Interface mutations in a minibinder against a bacterial putative 3-methyladenine DNA glycosylase

The starting design was a 64-residue minibinder that met its target, a putative 3-methyladenine DNA glycosylase, with two helices.

Target sequence: MAKPADGFVLGQEFFDRDTVTIARELLGKVLVREIDGTRLWGRLVEVEAYLGPDDLAAHSRGGRRTPRTEVMFGAPGHAYVYFTYGMHWCLNFVTREEGVPQAVLVRALEPGPGVGRCGGPGLVTRALSIDRALNGVRLQPPDLYVIDDGAPRQRVFVTPRIGVQGTGRWEKRHLRFCVDSPYLSRRLKKA

Starting binder sequence: MSKFDKQSPEVRKATFEFFLKAYKKHLKKKGEEFTPETYKAFLDHFENEKDDLLELFRLEMASQ

Structure prediction before any mutation:
């Protein structure tokens, strides 16, 4: 069995593709945070796609390009980290080519050894010590990166996104991608 | 019922007030006013994420 930290790093080219395709493929990959030689990690189990500028739930809706959203318009394979409602940080991976402001939000991880609970976007960033210092960094070693450790792919479940009420048809779009896991921020409805 | 809703009134109130205070401070730092509209935005967000926020609150208290 491959160790999470010994897999192949997902480079910029992985993130320079269709955002929904990326979101599906990120499930089961390993998010790694290195701090002074110590590796913290978790397996991605829940993500959401944000498809600006048309996506009314995205920070980049309507093509809004502000100091906050500038990272979203940049090169793919960079972190977009923001502080929401004064409560917690959210980590996003910037996707698509420069100028197209789309991203994937990390909502939950299966925590690696010694890592605390990661069943929500604020829990993820707290568990991996992710804050504004990582906003705009390239997703590569040593600080923050995603690896493919060869774990078998699991079935992907797709639902509406969480917390996007008031966005018209966008609140019902199936842009939340999960595997069936006890570590989800919100349980899947059983068939 | 959510995990949050199953908590005692004291825990629910403490969690809510912790994040409301954090939100007000955040608005002030941004130069924004606390209004009925911004309070509604807070309430909507809190309702959608309350189980996660409960856990974050507990982690924050344990780290004191």
């Amino acid at each position: 069995m491959a160790k999470p930290a010994d897999g192949f790093v997902l480079g910029q080219e992985f993130f320079d593709r269709d955002t929904v395709t990326i979101a599906r493929e990120l499930l089961g990959k390993v998010l790694v945070r290195e701090i002074d030689g110590t590796r913290l990690w978790g397996r991605l189990v829940e993500v959401e796609a944000y498809l600006g500028p048309d996506d009314l739930a995205a920070h980049s809706r309507g093509g809004r390009r502000t100091p906050r959203t500038e990272v979203m318009f940049g090169a793919p394979g960079h972190a977009y980290v923001y502080f929401t409602y004064g409560m917690h940080w959210c980590l996003n991976f910037v996707t698509r080519e420069e100028g197209v402001p789309q991203a994937v939000l990390v909502r939950a991880l299966e925590p690696g050894p010694g890592v605390g609970r990661c069943g929500g976007p604020g829990l993820v960033t707290r568990a991996l010590s992710i804050d504004r210092a990582l906003n705009g960094v390239r997703l590569q070693p040593p600080d923050l990166y995603v690896i493919d450790d060869g774990a078998p792919r699991q079935r992907v479940f797709v639902t509406p996104r969480i917390g996007v009420q008031g966005t018209g048809r966008w609140e019902k779009r199936h842009l939340r991608f999960c595997v069936d896991s006890p570590y989800l921020s919100r349980r899947l409805k059983k068939a | 019922m959510s995990k949050f809703d199953k908590q005692s009134p004291e825990v629910r109130k403490a969690t809510f007030e912790f994040f409301l205070k954090a939100y007000k401070k955040h608005l002030k730092k941004k130069g924004e006013e606390f209004t009925p509209e911004t309070y509604k935005a807070f309430l909507d967000h809190f309702e959608n994420e309350k189980d996660d926020l409960l856990e974050l609150f507990r982690l924050e208290m344990a780290s004191q």

Binder helix 1 rested on the target loop spanning Tyr85 to Met87. Helix 2 lay against the same loop and also reached target His88, Gly122, Leu123 and several arginines. All structures and effects on binding were predictions from modelled interfaces, not measurements. Each variant was compared with its parent, the best design up to that point. Mutated positions always belong to the binder.

(1) His45Tyr altered a helix 2 residue that packed against target Tyr85 and Met87. The modelled interaction got stronger, and this variant became the parent. Tyr45 kept both contacts and added a hydrogen bond to target His88, probably because its longer, hydroxyl-tipped side chain could reach that far.

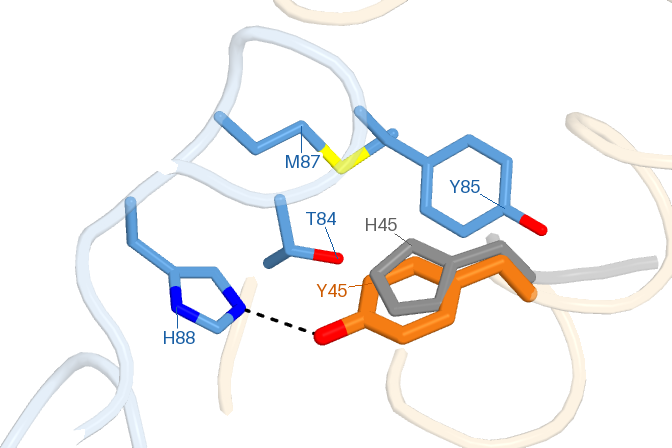
His45Tyr with target Thr84, Tyr85, Met87 and His88, showing the old side chain in gray, the new one in orange and target residues in blue. In every panel, a dashed line is a polar contact in that particular model; a bond that most other predictions lack is treated as absent in the text.

(2) Leu56Met replaced a helix 2 leucine seated against target His88, Gly122, Leu123 and Arg126. Computed binding went down, so Leu56 was kept. Methionine retained the other contacts but lost Arg126, suggesting that branched leucine fitted this site better than a flexible, linear chain.

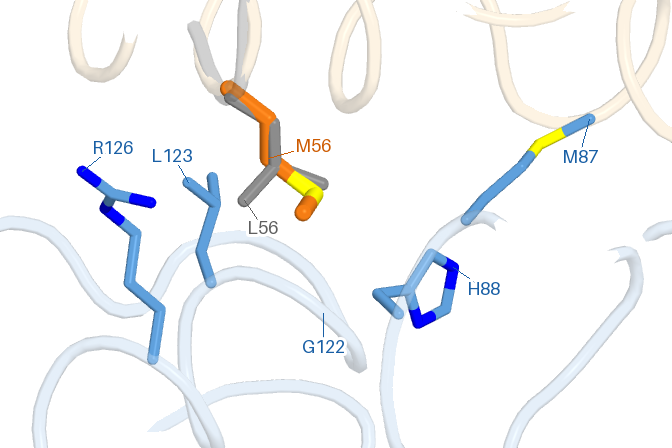
Leu56Met with target His88, Gly122, Leu123 and Arg126.

(3) Glu55Lys + Leu59Arg changed two helix 2 residues. Glu55 formed a salt bridge with target Arg117 and lay against it and Leu123, while Leu59 contacted target Arg126 through packing and a backbone hydrogen bond. The modelled interaction became much weaker, and the parent stood. No reliable binding mode emerged. Placing positive charges beside arginines probably caused repulsion, although the two effects could not be separated.

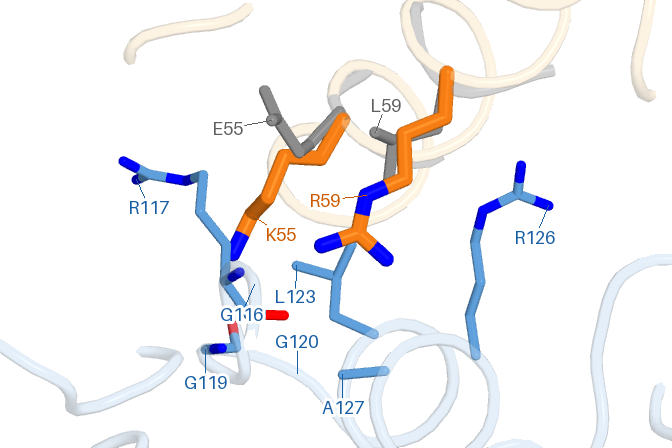
Glu55Lys + Leu59Arg overlaid on the parent complex, with target Arg117, Leu123 and Arg126.

(4) Tyr45Thr put a small polar residue in place of the ring that touched target Tyr85 and Met87 and hydrogen-bonded to His88. Computed binding fell sharply, and Tyr45 stayed. Threonine still met Tyr85 and Met87 but lost the hydrogen bond. Binder Glu49 bonded to His88 instead and gave up its salt bridge with target Arg107, so the cost may have extended beyond the missing ring.

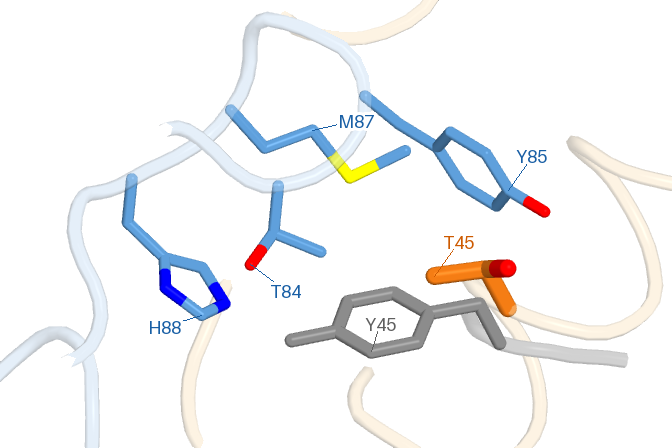
Tyr45Thr with target Thr84, Tyr85, Met87 and His88.

(5) Glu55Leu exchanged the glutamate contacting target Arg117 and Leu123 for a nonpolar residue. The modelled interaction weakened greatly, and the mutation was dropped. The binder could not be placed with confidence. Leucine cannot form a salt bridge, which suggested that the negative charge mattered here.

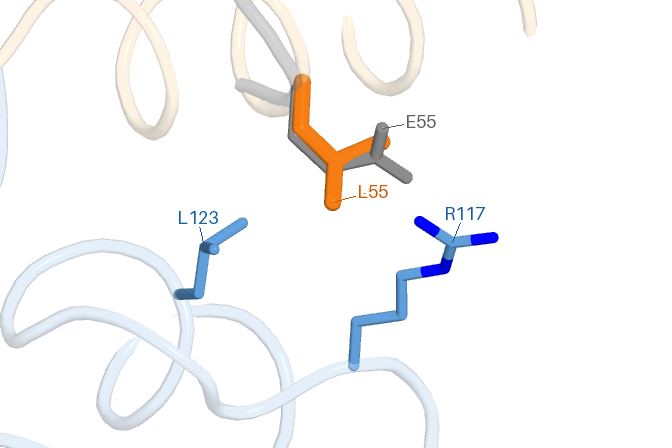
Glu55Leu with target Arg117 and Leu123.

(6) Lys3Leu removed a charge from the binder's N-terminal loop, which had approached the like-charged target Arg117 in the starting model but made no persistent contact in the parent. Computed binding was essentially unchanged, and Lys3 remained. Leucine made no lasting contact either, consistent with a peripheral position.

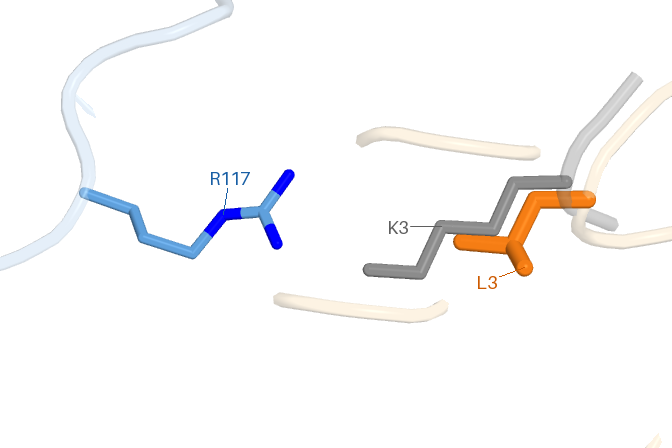
Lys3Leu with target Arg117.

(7) Phe16Lys + Tyr23His altered helix 1, where Phe16 had no regular target contact and Tyr23 leaned on target Tyr85. Computed binding went up, and both mutations entered the parent. Lys16 remained out of contact, whereas His23 kept the packing and added a hydrogen bond to the Tyr85 backbone. Binder Tyr45 also gained packing against target His88. The new contacts may have helped, but neither mutation was tested alone.

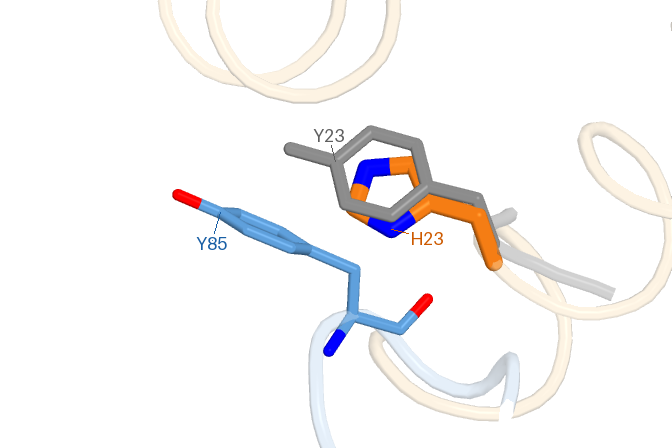
Tyr23His with target Tyr85.

(8) Phe19Leu substituted an aliphatic side chain for the helix 1 ring resting on target Met87. The result was a far weaker modelled interaction, so Phe19 was retained. Leucine still touched Met87, and the contacts alone did not explain the loss. The larger ring may have enclosed the methionine better or supported the binder's fold.

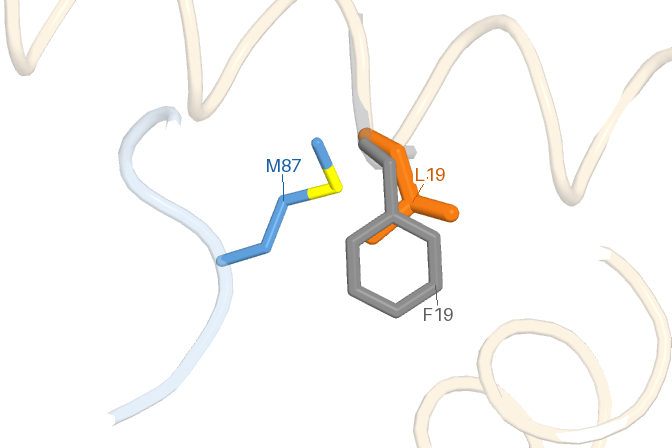
Phe19Leu with target Met87.

(9) Glu49Asp + Leu59Phe shortened the helix 2 acid paired with target Arg107 and enlarged the residue lying against target Arg126. Computed binding dropped steeply, and neither mutation was kept. The model gave no dependable placement. Aspartate may have fallen short of Arg107, or phenylalanine may have crowded Arg126.

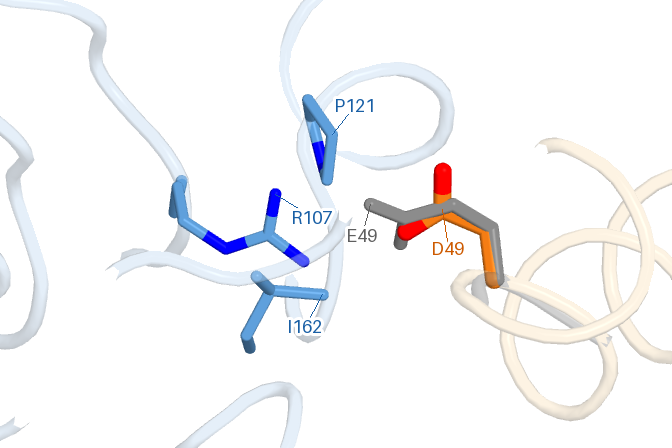
Glu49Asp + Leu59Phe overlaid on the parent complex, showing position 49 with target Arg107, Pro121 and Ile162.

(10) Leu53His introduced a polar ring where helix 2 packed against target Met87. The modelled interaction was much weaker, leaving the parent in place. Histidine still contacted Met87, and binder Leu59 regained a backbone hydrogen bond to target Arg126 that the parent lacked. These contacts did not account for the decline, but burying a polar group beside methionine was plausibly costly.

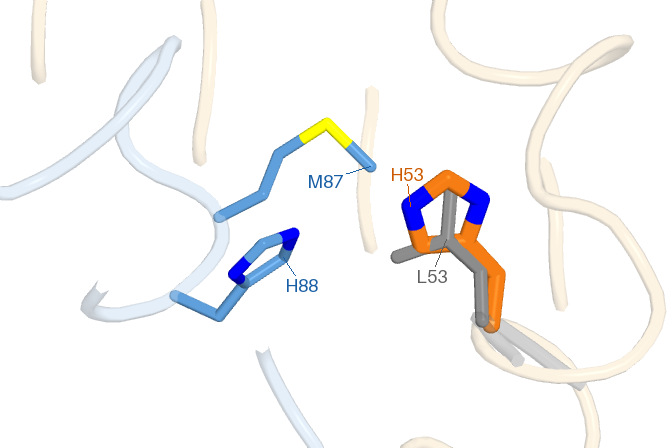
Leu53His with target Met87 and His88.

(11) Asn48Arg replaced a helix 2 residue that touched target Gly163, hydrogen-bonded to Gln165 and made a backbone hydrogen bond with Arg186. Computed binding went down substantially, and Asn48 was kept. Arginine preserved the Gly163 and Arg186 contacts, and the bond between binder Leu59 and target Arg126 reappeared, but the Gln165 bond was lost. A compact, neutral amide probably suited this site better than a long cation near Arg186.

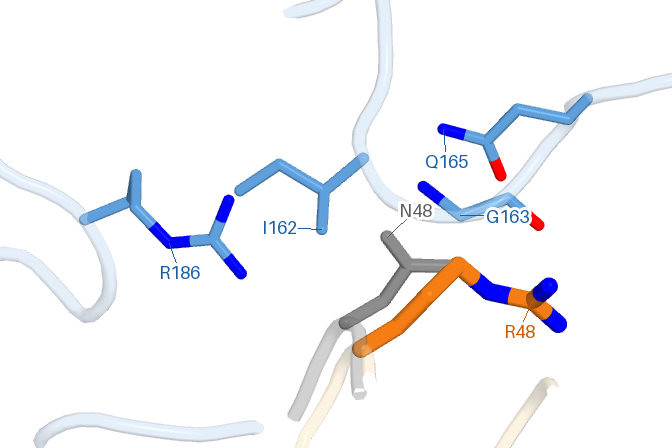
Asn48Arg with target Ile162, Gly163, Gln165 and Arg186.

(12) Phe19Val + Tyr45Ala changed the ring on target Met87 and the ring that by now spanned target Thr84, Tyr85, Met87 and His88, hydrogen-bonding to the last. The modelled interaction weakened severely, and the pair was discarded. No convincing complex was obtained. Smaller residues had already fared poorly at each position, so both mutations probably contributed.

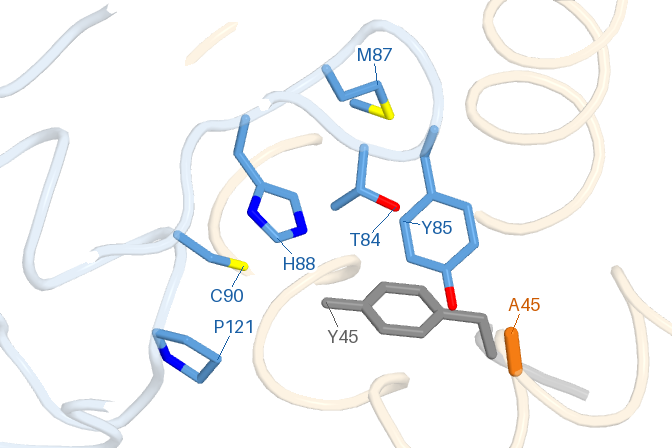
Tyr45Ala with target Thr84, Tyr85, Met87 and His88.

(13) Asp52Met placed a longer, nonpolar side chain where a helix 2 aspartate touched target Gly120 and Leu123. Computed binding rose greatly, and this variant became the parent. Met52 kept those contacts and added target His88, Pro121 and Gly122. It probably filled space left open by the glycines while sparing the cost of burying an unpaired charge.

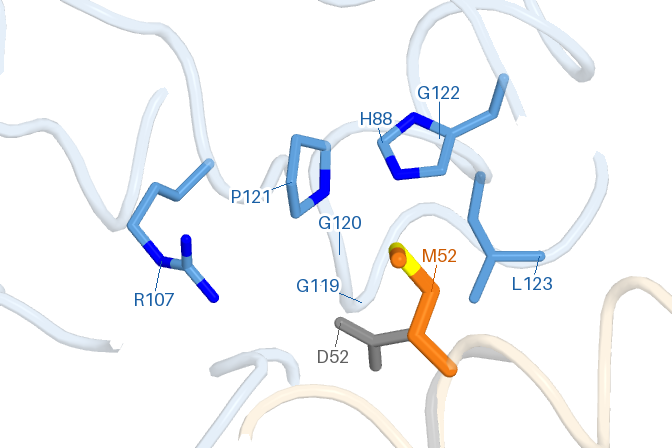
Asp52Met with target His88, Gly120, Pro121, Gly122 and Leu123.

(14) Leu56Arg brought a positive charge to the position nestled against target His88, Gly122, Leu123 and Arg126. The modelled interaction got far weaker, and Leu56 stayed. The binder's position became uncertain, perhaps because arginine was too long and polar for the site and was repelled by Arg126.

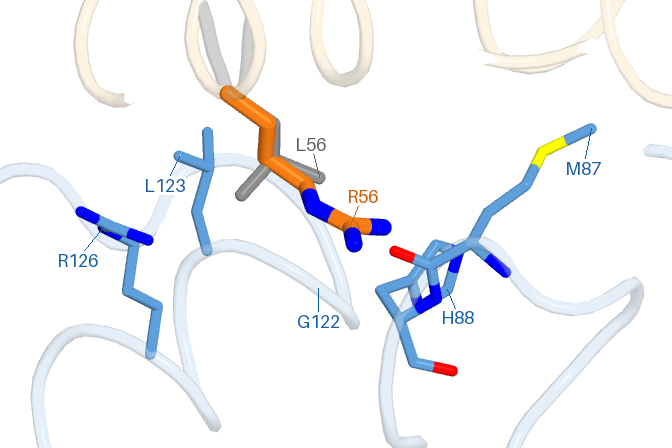
Leu56Arg overlaid on the parent complex, with target His88, Gly122, Leu123 and Arg126.

(15) Ala22His + Leu56Thr enlarged a helix 1 residue that grazed target Tyr85 and Gly86, and shortened the leucine contacting target His88, Gly122, Leu123 and Arg126. Computed binding went down, so the parent was retained. His22 only brushed Gly86, and Thr56 kept just a marginal contact with Leu123. Lost packing at position 56 was the likelier cause, although a contribution from His22 could not be excluded.

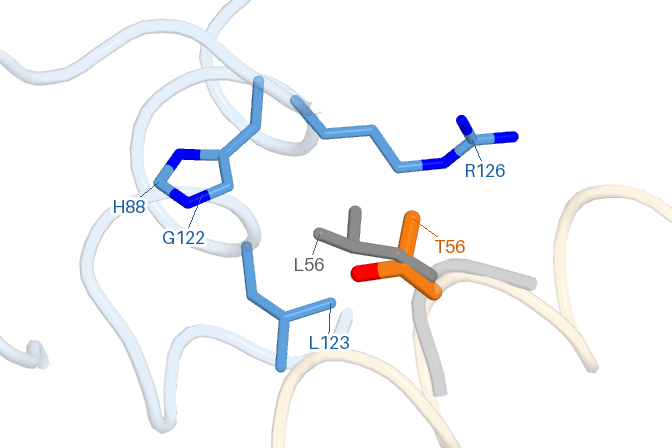
Leu56Thr with target His88, Gly122, Leu123 and Arg126.

(16) His23Phe swapped the helix 1 ring that lay against target Tyr85 and hydrogen-bonded to its backbone. The modelled interaction held about level, and His23 was kept. Phenylalanine preserved the packing without the hydrogen bond, suggesting that the bond added little or that a more hydrophobic ring compensated for it.

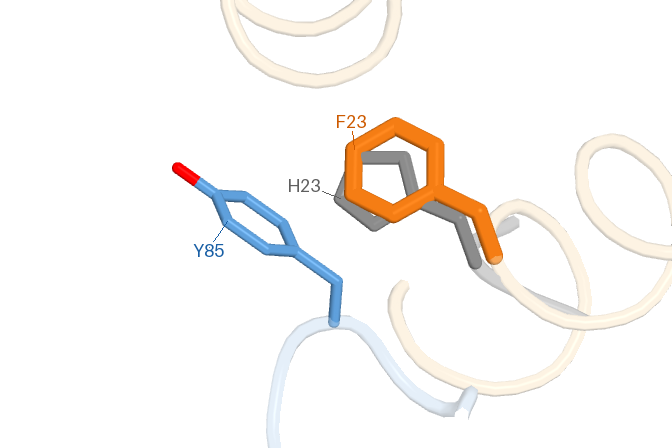
His23Phe with target Tyr85.

The best design was variant 13, carrying Phe16Lys + Tyr23His + His45Tyr + Asp52Met. Its interface was modelled with confidence, and its computed binding was far above that of the starting design.

Final binder sequence: MSKFDKQSPEVRKATKEFFLKAHKKHLKKKGEEFTPETYKAFLDYFENEKDMLLELFRLEMASQ

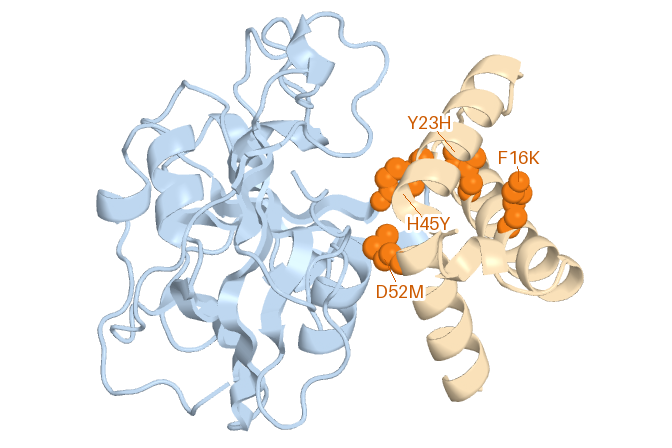
The final complex, with the target in pale blue, the binder in pale orange and side chains differing from the start as orange spheres.

Overall, the predictions favored close packing around target Met87, His88 and the stretch from Gly120 to Leu123. On the binder, this meant aromatic Phe19 and nonpolar Leu53 against Met87, Tyr45 reaching His88, a long nonpolar residue such as methionine at 52, and leucine at 56. Around this core they favored Asn48 for its bond to target Gln165 and Glu55 for its salt bridge with Arg117. Glu49, paired with target Arg107, and Leu59, against Arg126, also appeared worth keeping, although they were mutated only in combinations. Position 3 accepted lysine or leucine, and position 23 histidine or phenylalanine. The models argued against shrinking the rings at 19 and 45, putting polar residues at 53 or 56, removing the charge at 55, and adding positive side chains to helix 2 where it faced the target's arginines.